# Designing a minibinder against MazF

The target is the mRNA interferase MazF from Pseudomonadota: MALLYQPRPGEVVMCDFQGYVAPEMIKRRPVVVLARNRRNRQLVTVVPLSTTAPNPLEAYHHQLAQSPLPNAQGIACWAKCDMVATVSLARLDRCKAGRGKYVAPMLPTPDLASIRAGVAIALGVP

The starting binder is: GEEEEEEEGGGERMSPATRAIFREALRPNKASLERILRKMKLRRLRRELARLARRFQRAIDANNARATVRRYAKLTRFWGRVLRLRAAQ

Folding the sequences together gives this model.
Amino acid sequence: MALLYQPRPGEVVMCDFQGYVAPEMIKRRPVVVLARNRRNRQLVTVVPLSTTAPNPLEAYHHQLAQSPLPNAQGIACWAKCDMVATVSLARLDRCKAGRGKYVAPMLPTPDLASIRAGVAIALGVP
Amino acid sequence: GEEEEEEEGGGERMSPATRAIFREALRPNKASLERILRKMKLRRLRRELARLARRFQRAIDANNARATVRRYAKLTRFWGRVLRLRAAQ
């Protein structure tokens, strides 16, 4: 189901990466929104989240202070900043938090700031 | 890694926007870690955080891209260590 609104930076939503090619993300995964596209309201830039510990751990991997995922609280969660991608709202949906309950949790400021730094590292931006 | 290696290889400068990104990562994350470590009464790790934060800030101020990335990586590993300790409580 496509989102009917352009999510804010820091919102955590589900993204369907159907059509991507392994080893890209190819399944439905949680993501955090980093940026809205100002010229195209149907686009946002996202970073995927994973409960699988990166190995090896790189500078562009950020462990979140707490998992934002409704069905995975208490489980360690990492942002994989090297997998930053721009996607259509058509790929996005809110996170299911229970029967008929859908949410888009907001990451705390420290986590979002670290993810931005991780993306800068992954892109080699001077 | 060695400080001397990063400073020797120094070279690349960062844009003002890139420096701002790293400054904005430092401030709130240091505050968050200090709060966590105080609640856990881990004075030794609070001292280590202060040292790591100073070194990271110095790399940013020196406008040294390689040093900044390397010191950020050390803070990231430290962050992960603190979160693992908290989970074991």

All structures and outcomes here are computed predictions, untested by experiment.

Step 1. Problem: Binder R13 grazes target P126, N29 hydrogen-bonds to target P110 and S114, and L83 rests against target Q63 and A65. What happens with R to F at position 13, N to R at 29 and L to N at 83? Solution: Computed binding goes down sharply, leaving no reliable bound structure. Losing leucine's nonpolar contact may contribute, but the three effects cannot be separated.

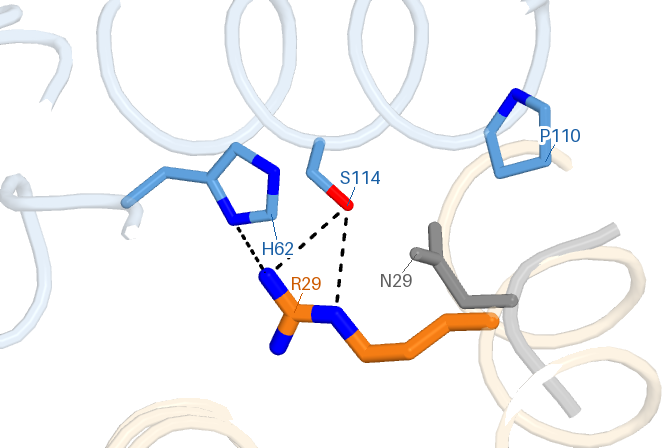
N to R at position 29, with the old side chain gray, the new one orange, and target H62, P110 and S114 blue. Dashes in these pictures mark polar contacts in a single prediction; the discussion ignores those that don't recur across predictions.

Step 2. Problem: Binder V69 touches target I121. What if V to M at position 69 joins N to Y at 29 and L to S at 83? Solution: Predicted affinity falls steeply, and the binder's placement becomes uncertain. Disturbing three contact points together may be too much.

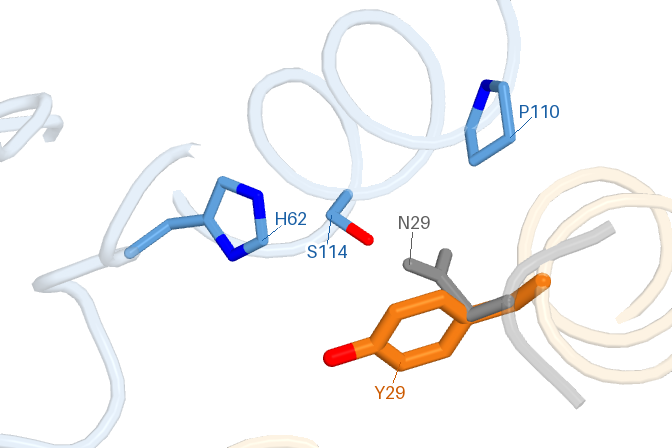
N to Y at position 29, beside target H62, P110 and S114.

Step 3. Problem: Binder E2 sits in a loop without lasting target contact. Does E to D at position 2 matter? Solution: Computed binding is essentially unchanged, so the start remains the running best. Aspartate keeps the charge and likewise finds no steady partner.

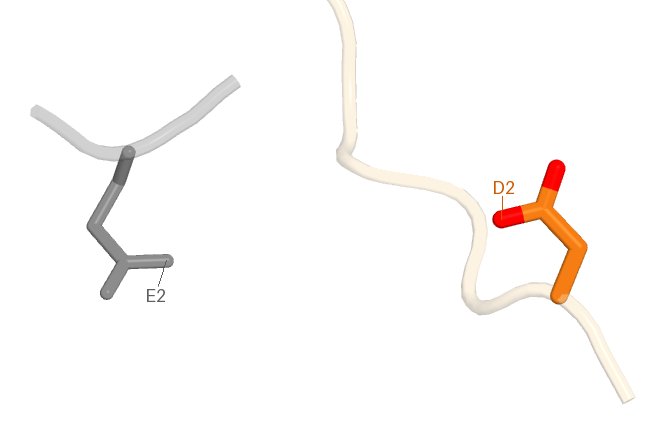
E to D at position 2, with the old binder overlaid on the new pose and no target residue nearby.

Step 4. Problem: Binder A25 brushes target A113, S114 and A117, while W79 lies against target H62 and A65 and hydrogen-bonds to the Q63 backbone. What about A to L at position 25 and W to M at 79? Solution: The variant is predicted to bind far more weakly, with no dependable pose. Leucine may crowd the target helix, and methionine lacks tryptophan's hydrogen-bond donor.

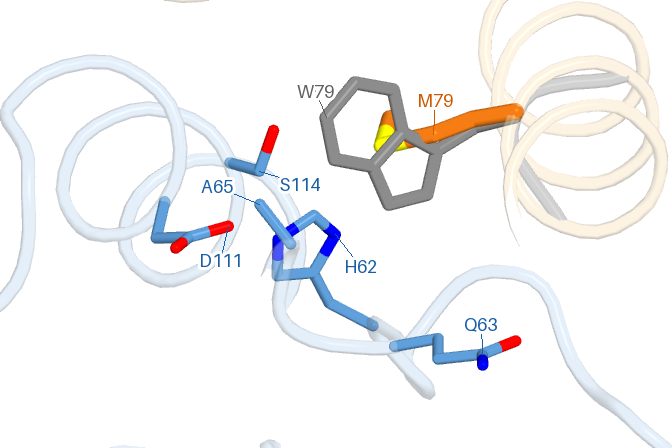
W to M at position 79, overlaid on the earlier pose near target H62, Q63 and A65.

Step 5. Problem: Binder P28 touches target P110, and Y72 meets target A117 and I121 while hydrogen-bonding to the S114 backbone. How do P to V at position 28, Y to I at 72 and L to S at 83 fare? Solution: Predicted affinity falls a long way, and no clear complex emerges. Losing both the aromatic ring and the leucine plausibly removes too much nonpolar contact.

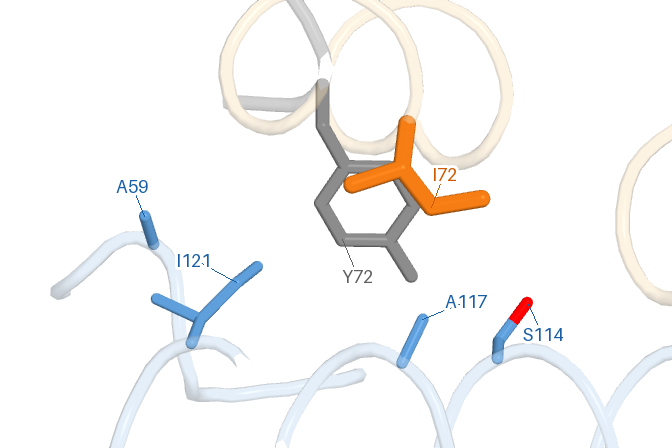
Y to I at position 72, with target A59, S114, A117 and I121.

Step 6. Problem: Binder P28 and W79 reach target P110 and the H62 region from different helices. What follows from P to A at position 28 and W to H at 79? Solution: Computed binding goes up, giving a new running best. A28 still touches target P110, and H79 keeps the H62 contact and Q63 hydrogen bond but loses A65. Alanine may suit the helix better than proline, though neither substitution is tested alone.

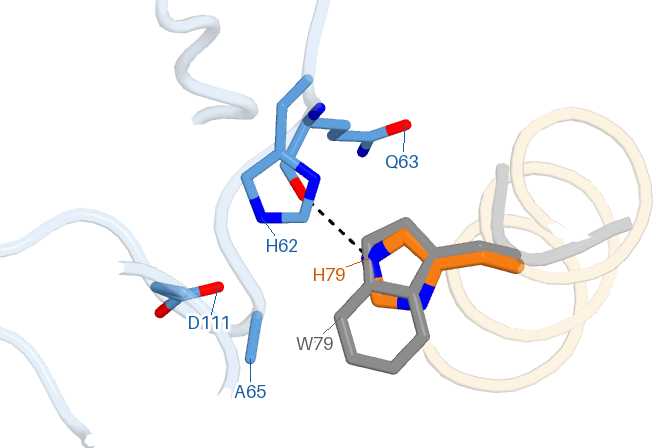
W to H at position 79, with target H62, Q63, A65 and D111.

Step 7. Problem: Binder loop residue E7 has no steady partner, and A28 touches target P110. What do E to G at position 7 and A to I at 28 do? Solution: Predicted affinity falls sharply. G7 stays unengaged and I28 adds target T109, but binder H79 loses its contact with target H62. Beta-branched isoleucine might shift the helix, or glycine might loosen the loop.

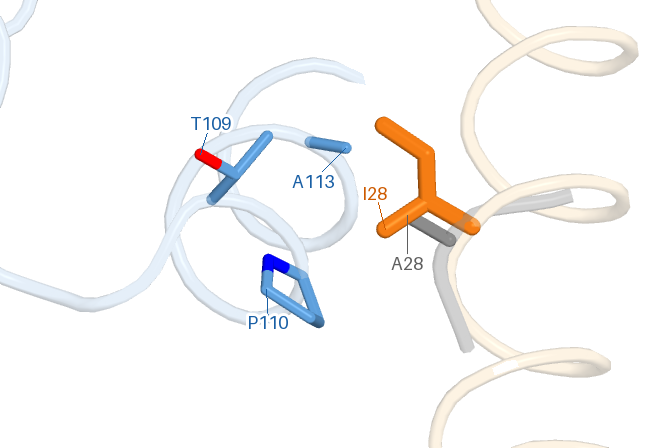
A to I at position 28, near target T109, P110 and A113.

Step 8. Problem: Binder I21 leans on target R116 and A117, E24 skims target T109 and A113, and Y72 covers target A117 and I121. What comes of I to Y at position 21, E to V at 24 and Y to W at 72? Solution: Computed binding goes down heavily, with no trustworthy placement. The larger rings may not fit against the target helix.

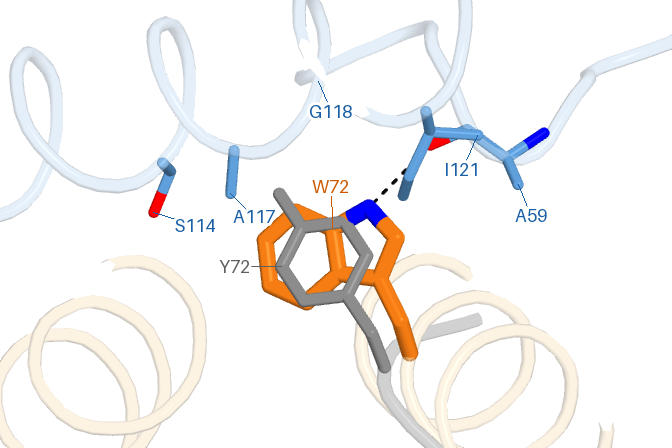
Y to W at position 72, facing target S114, A117, G118 and I121.

Step 9. Problem: Binder E24, A28 and V69 lie by target A113, P110 and I121, respectively. What about E to K at position 24, A to V at 28 and V to R at 69? Solution: This design is predicted to bind much more weakly, and its pose is unresolved. A charge beside the target's nonpolar I121 is one possible cause.

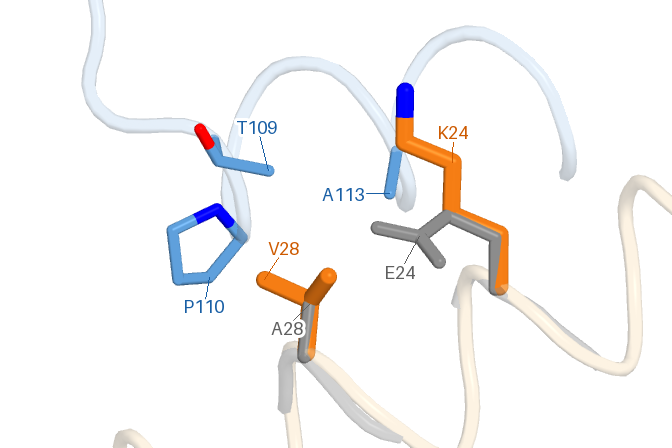
A to V at position 28 and E to K at 24, overlaid on the earlier pose near target T109, P110 and A113.

Step 10. Problem: Binder A28 contacts only target P110. What does A to Q at position 28 do alone? Solution: Predicted affinity rises, and Q28 joins the running best. It spans target T109, P110 and A113, probably because its longer, helix-friendly side chain covers surface that alanine cannot reach.

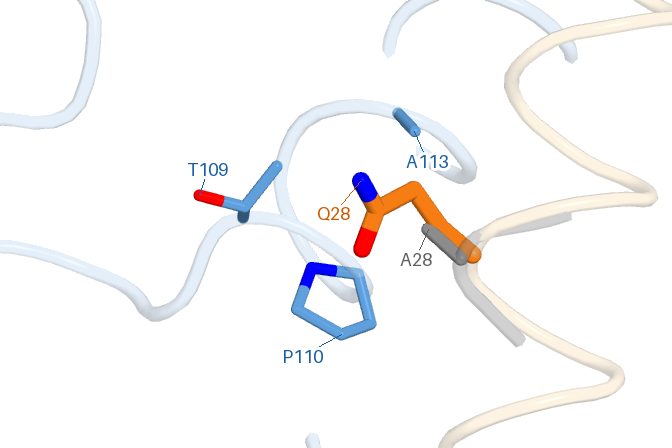
A to Q at position 28, with target T109, P110 and A113.

Step 11. Problem: Binder I21 contacts target R116 and A117, and N29 hydrogen-bonds to target S114. How do I to N at position 21 and N to M at 29 fare? Solution: Computed binding goes down greatly, without a credible complex. The likely cost is making a nonpolar contact polar while also removing a hydrogen-bonding amide.

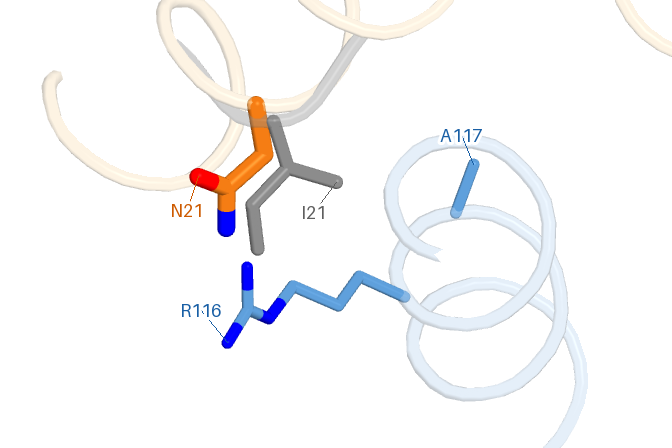
I to N at position 21, overlaid on the earlier pose beside target R116 and A117.

Step 12. Problem: Binder E12 touches target P126, and L83 meets target Q63 and A65. Do E to P at position 12 and L to I at 83 matter? Solution: Predicted affinity holds about level, and neither is kept. P12 loses the loop contact, while I83 retains both partners, suggesting that a similar nonpolar side chain can serve there.

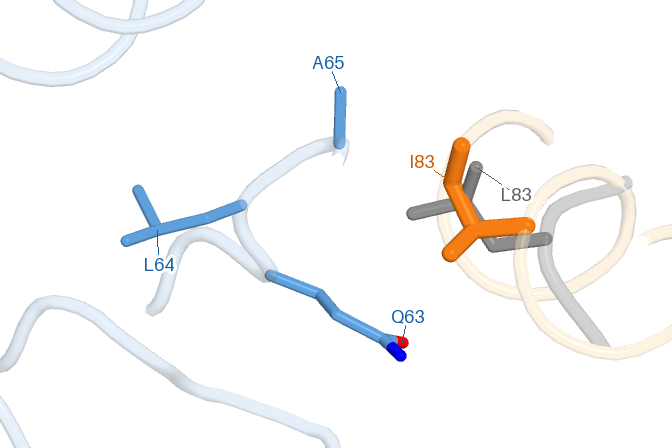
L to I at position 83, with target Q63, L64 and A65.

Step 13. Problem: Binder S32 touches target P110, while Y72 and H79 hydrogen-bond to the target backbone at S114 and Q63. What happens with S to A at position 32, Y to F at 72 and H to W at 79? Solution: The design is predicted to bind more tightly and becomes the running best. A32 stays on target P110, F72 loses the hydrogen bond but lies against S114, A117 and I121, and W79 regains A65. Better nonpolar contact may explain the gain, which belongs to the three together.

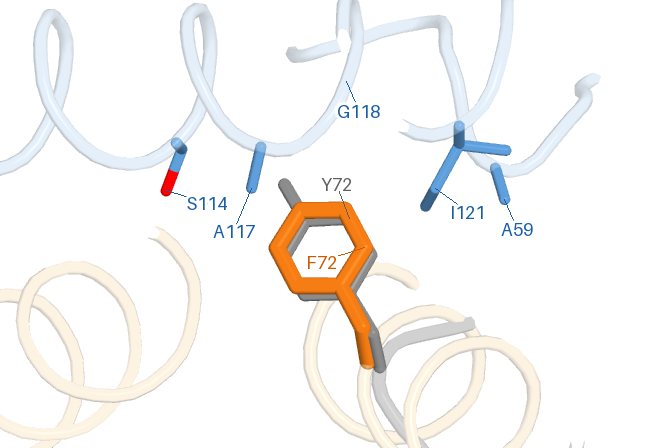
Y to F at position 72, facing target S114, A117, G118 and I121.

Step 14. Problem: Binder S15 now only grazes target P126, E24 brushes target T109 and A113, and Q28 covers those two and P110. What about S to D at position 15, E to R at 24 and Q to N at 28? Solution: Predicted affinity falls steeply, leaving the pose uncertain. Asparagine may lack glutamine's reach, although either charge change could also contribute.

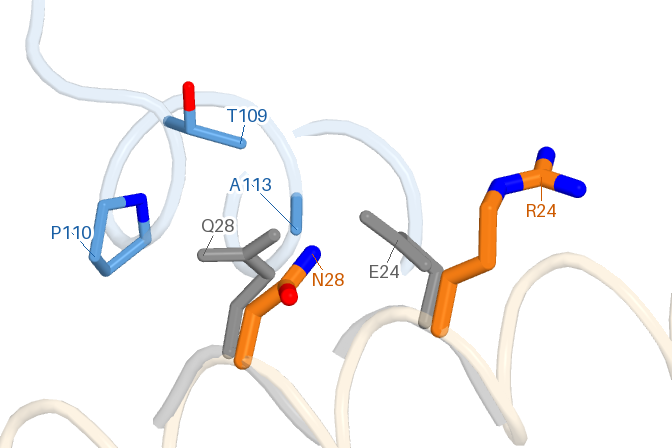
Q to N at position 28 and E to R at 24, overlaid on the earlier pose near target T109, P110 and A113.

Step 15. Problem: Binder E12 meets target P126, I21 meets target R116 and A117, and T76 skims target A59 and H61. What follows from E to P at position 12, I to V at 21 and T to V at 76? Solution: Computed binding goes down sharply. P12 disengages, V21 keeps its partners, and V76 also brushes target L57 and E58. Binder S15, F72 and W79 even gain contacts, so the contacts do not explain the drop.

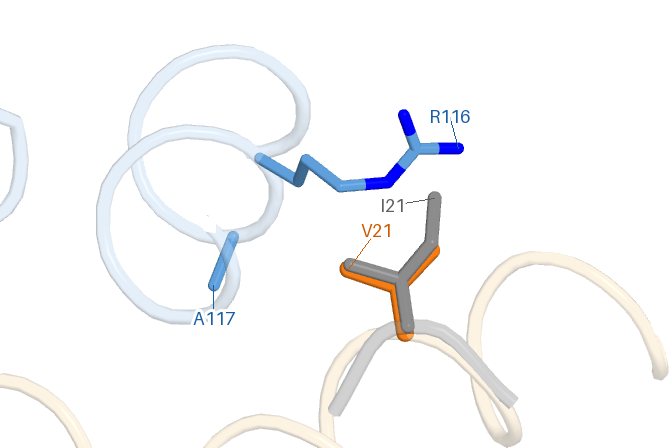
I to V at position 21, beside target R116 and A117.

Step 16. Problem: Binder A65 has no lasting target contact, unlike E12 by target P126 and I21 by target R116 and A117. What do E to K at position 12, I to F at 21 and A to M at 65 do? Solution: The variant is predicted to bind far more weakly and cannot be placed reliably. Phenylalanine may be too bulky at 21, though its effect is not isolated.

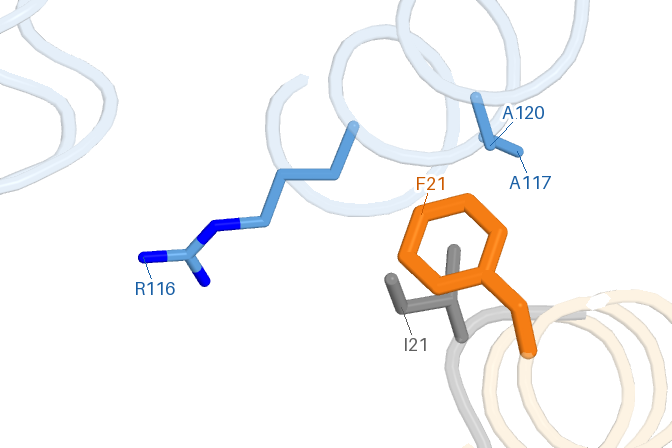
I to F at position 21, with target R116, A117 and A120.

Step 17. Problem: Binder E24 lightly touches target T109 and A113, and N29 hydrogen-bonds to target S114. How do E to M at position 24 and N to R at 29 fare? Solution: Computed binding stays about the same, and the running best stands. M24 grazes target A113, R29 hydrogen-bonds to target H62 and S114, and binder F72 loses its S114 contact, perhaps offsetting the added bond. Arginine is tolerated here, so it may not have caused the fall in step 1.

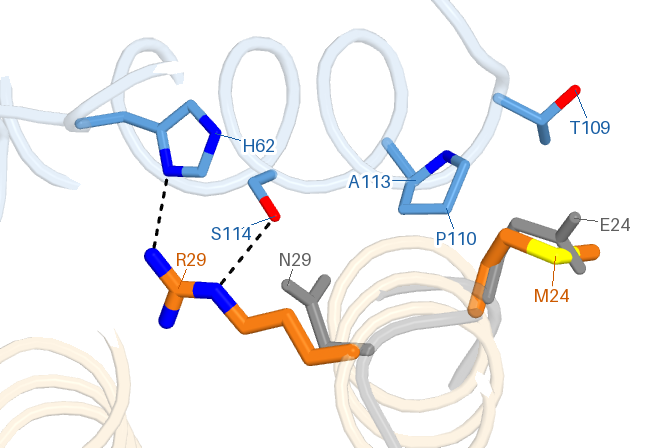
N to R at position 29 and E to M at 24, with target H62, T109, P110, A113 and S114.

The overall best comes from step 13 and is predicted to bind far more tightly than the start. It carries P to Q at position 28, S to A at 32 and Y to F at 72, with W79 restored.

Its sequence is: GEEEEEEEGGGERMSPATRAIFREALRQNKAALERILRKMKLRRLRRELARLARRFQRAIDANNARATVRRFAKLTRFWGRVLRLRAAQ

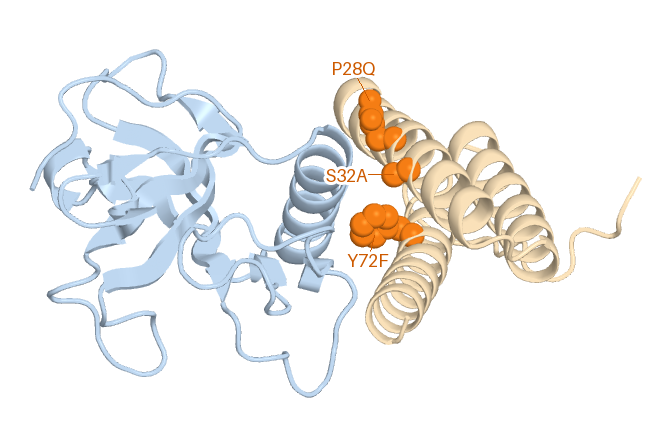
The final complex, with the target pale blue, the binder pale orange and side chains that differ from the start as orange spheres.

What does MazF want from a binder? The predictions favor a largely nonpolar face against its helix from T109 to I121. Binder I21, F22, V69 and F72 cover the area around target A117 and I121. Near target P110, they favor glutamine at binder position 28, the only gain traced to a single substitution, with a small residue at 32. Position 29 suits a hydrogen-bond partner for target S114, either asparagine or arginine.

Along target H62 to A65, the predictions favor a ring with a hydrogen-bond donor at binder position 79 and leucine or isoleucine at 83, while binder R86 bonds to the target's A65 backbone. They disfavor designs that replace I21, make 83 polar, put a beta-branched residue at 28, enlarge 25 or 69, or place isoleucine or tryptophan at 72. These cautions are tentative, since each comes from substitutions made in combination.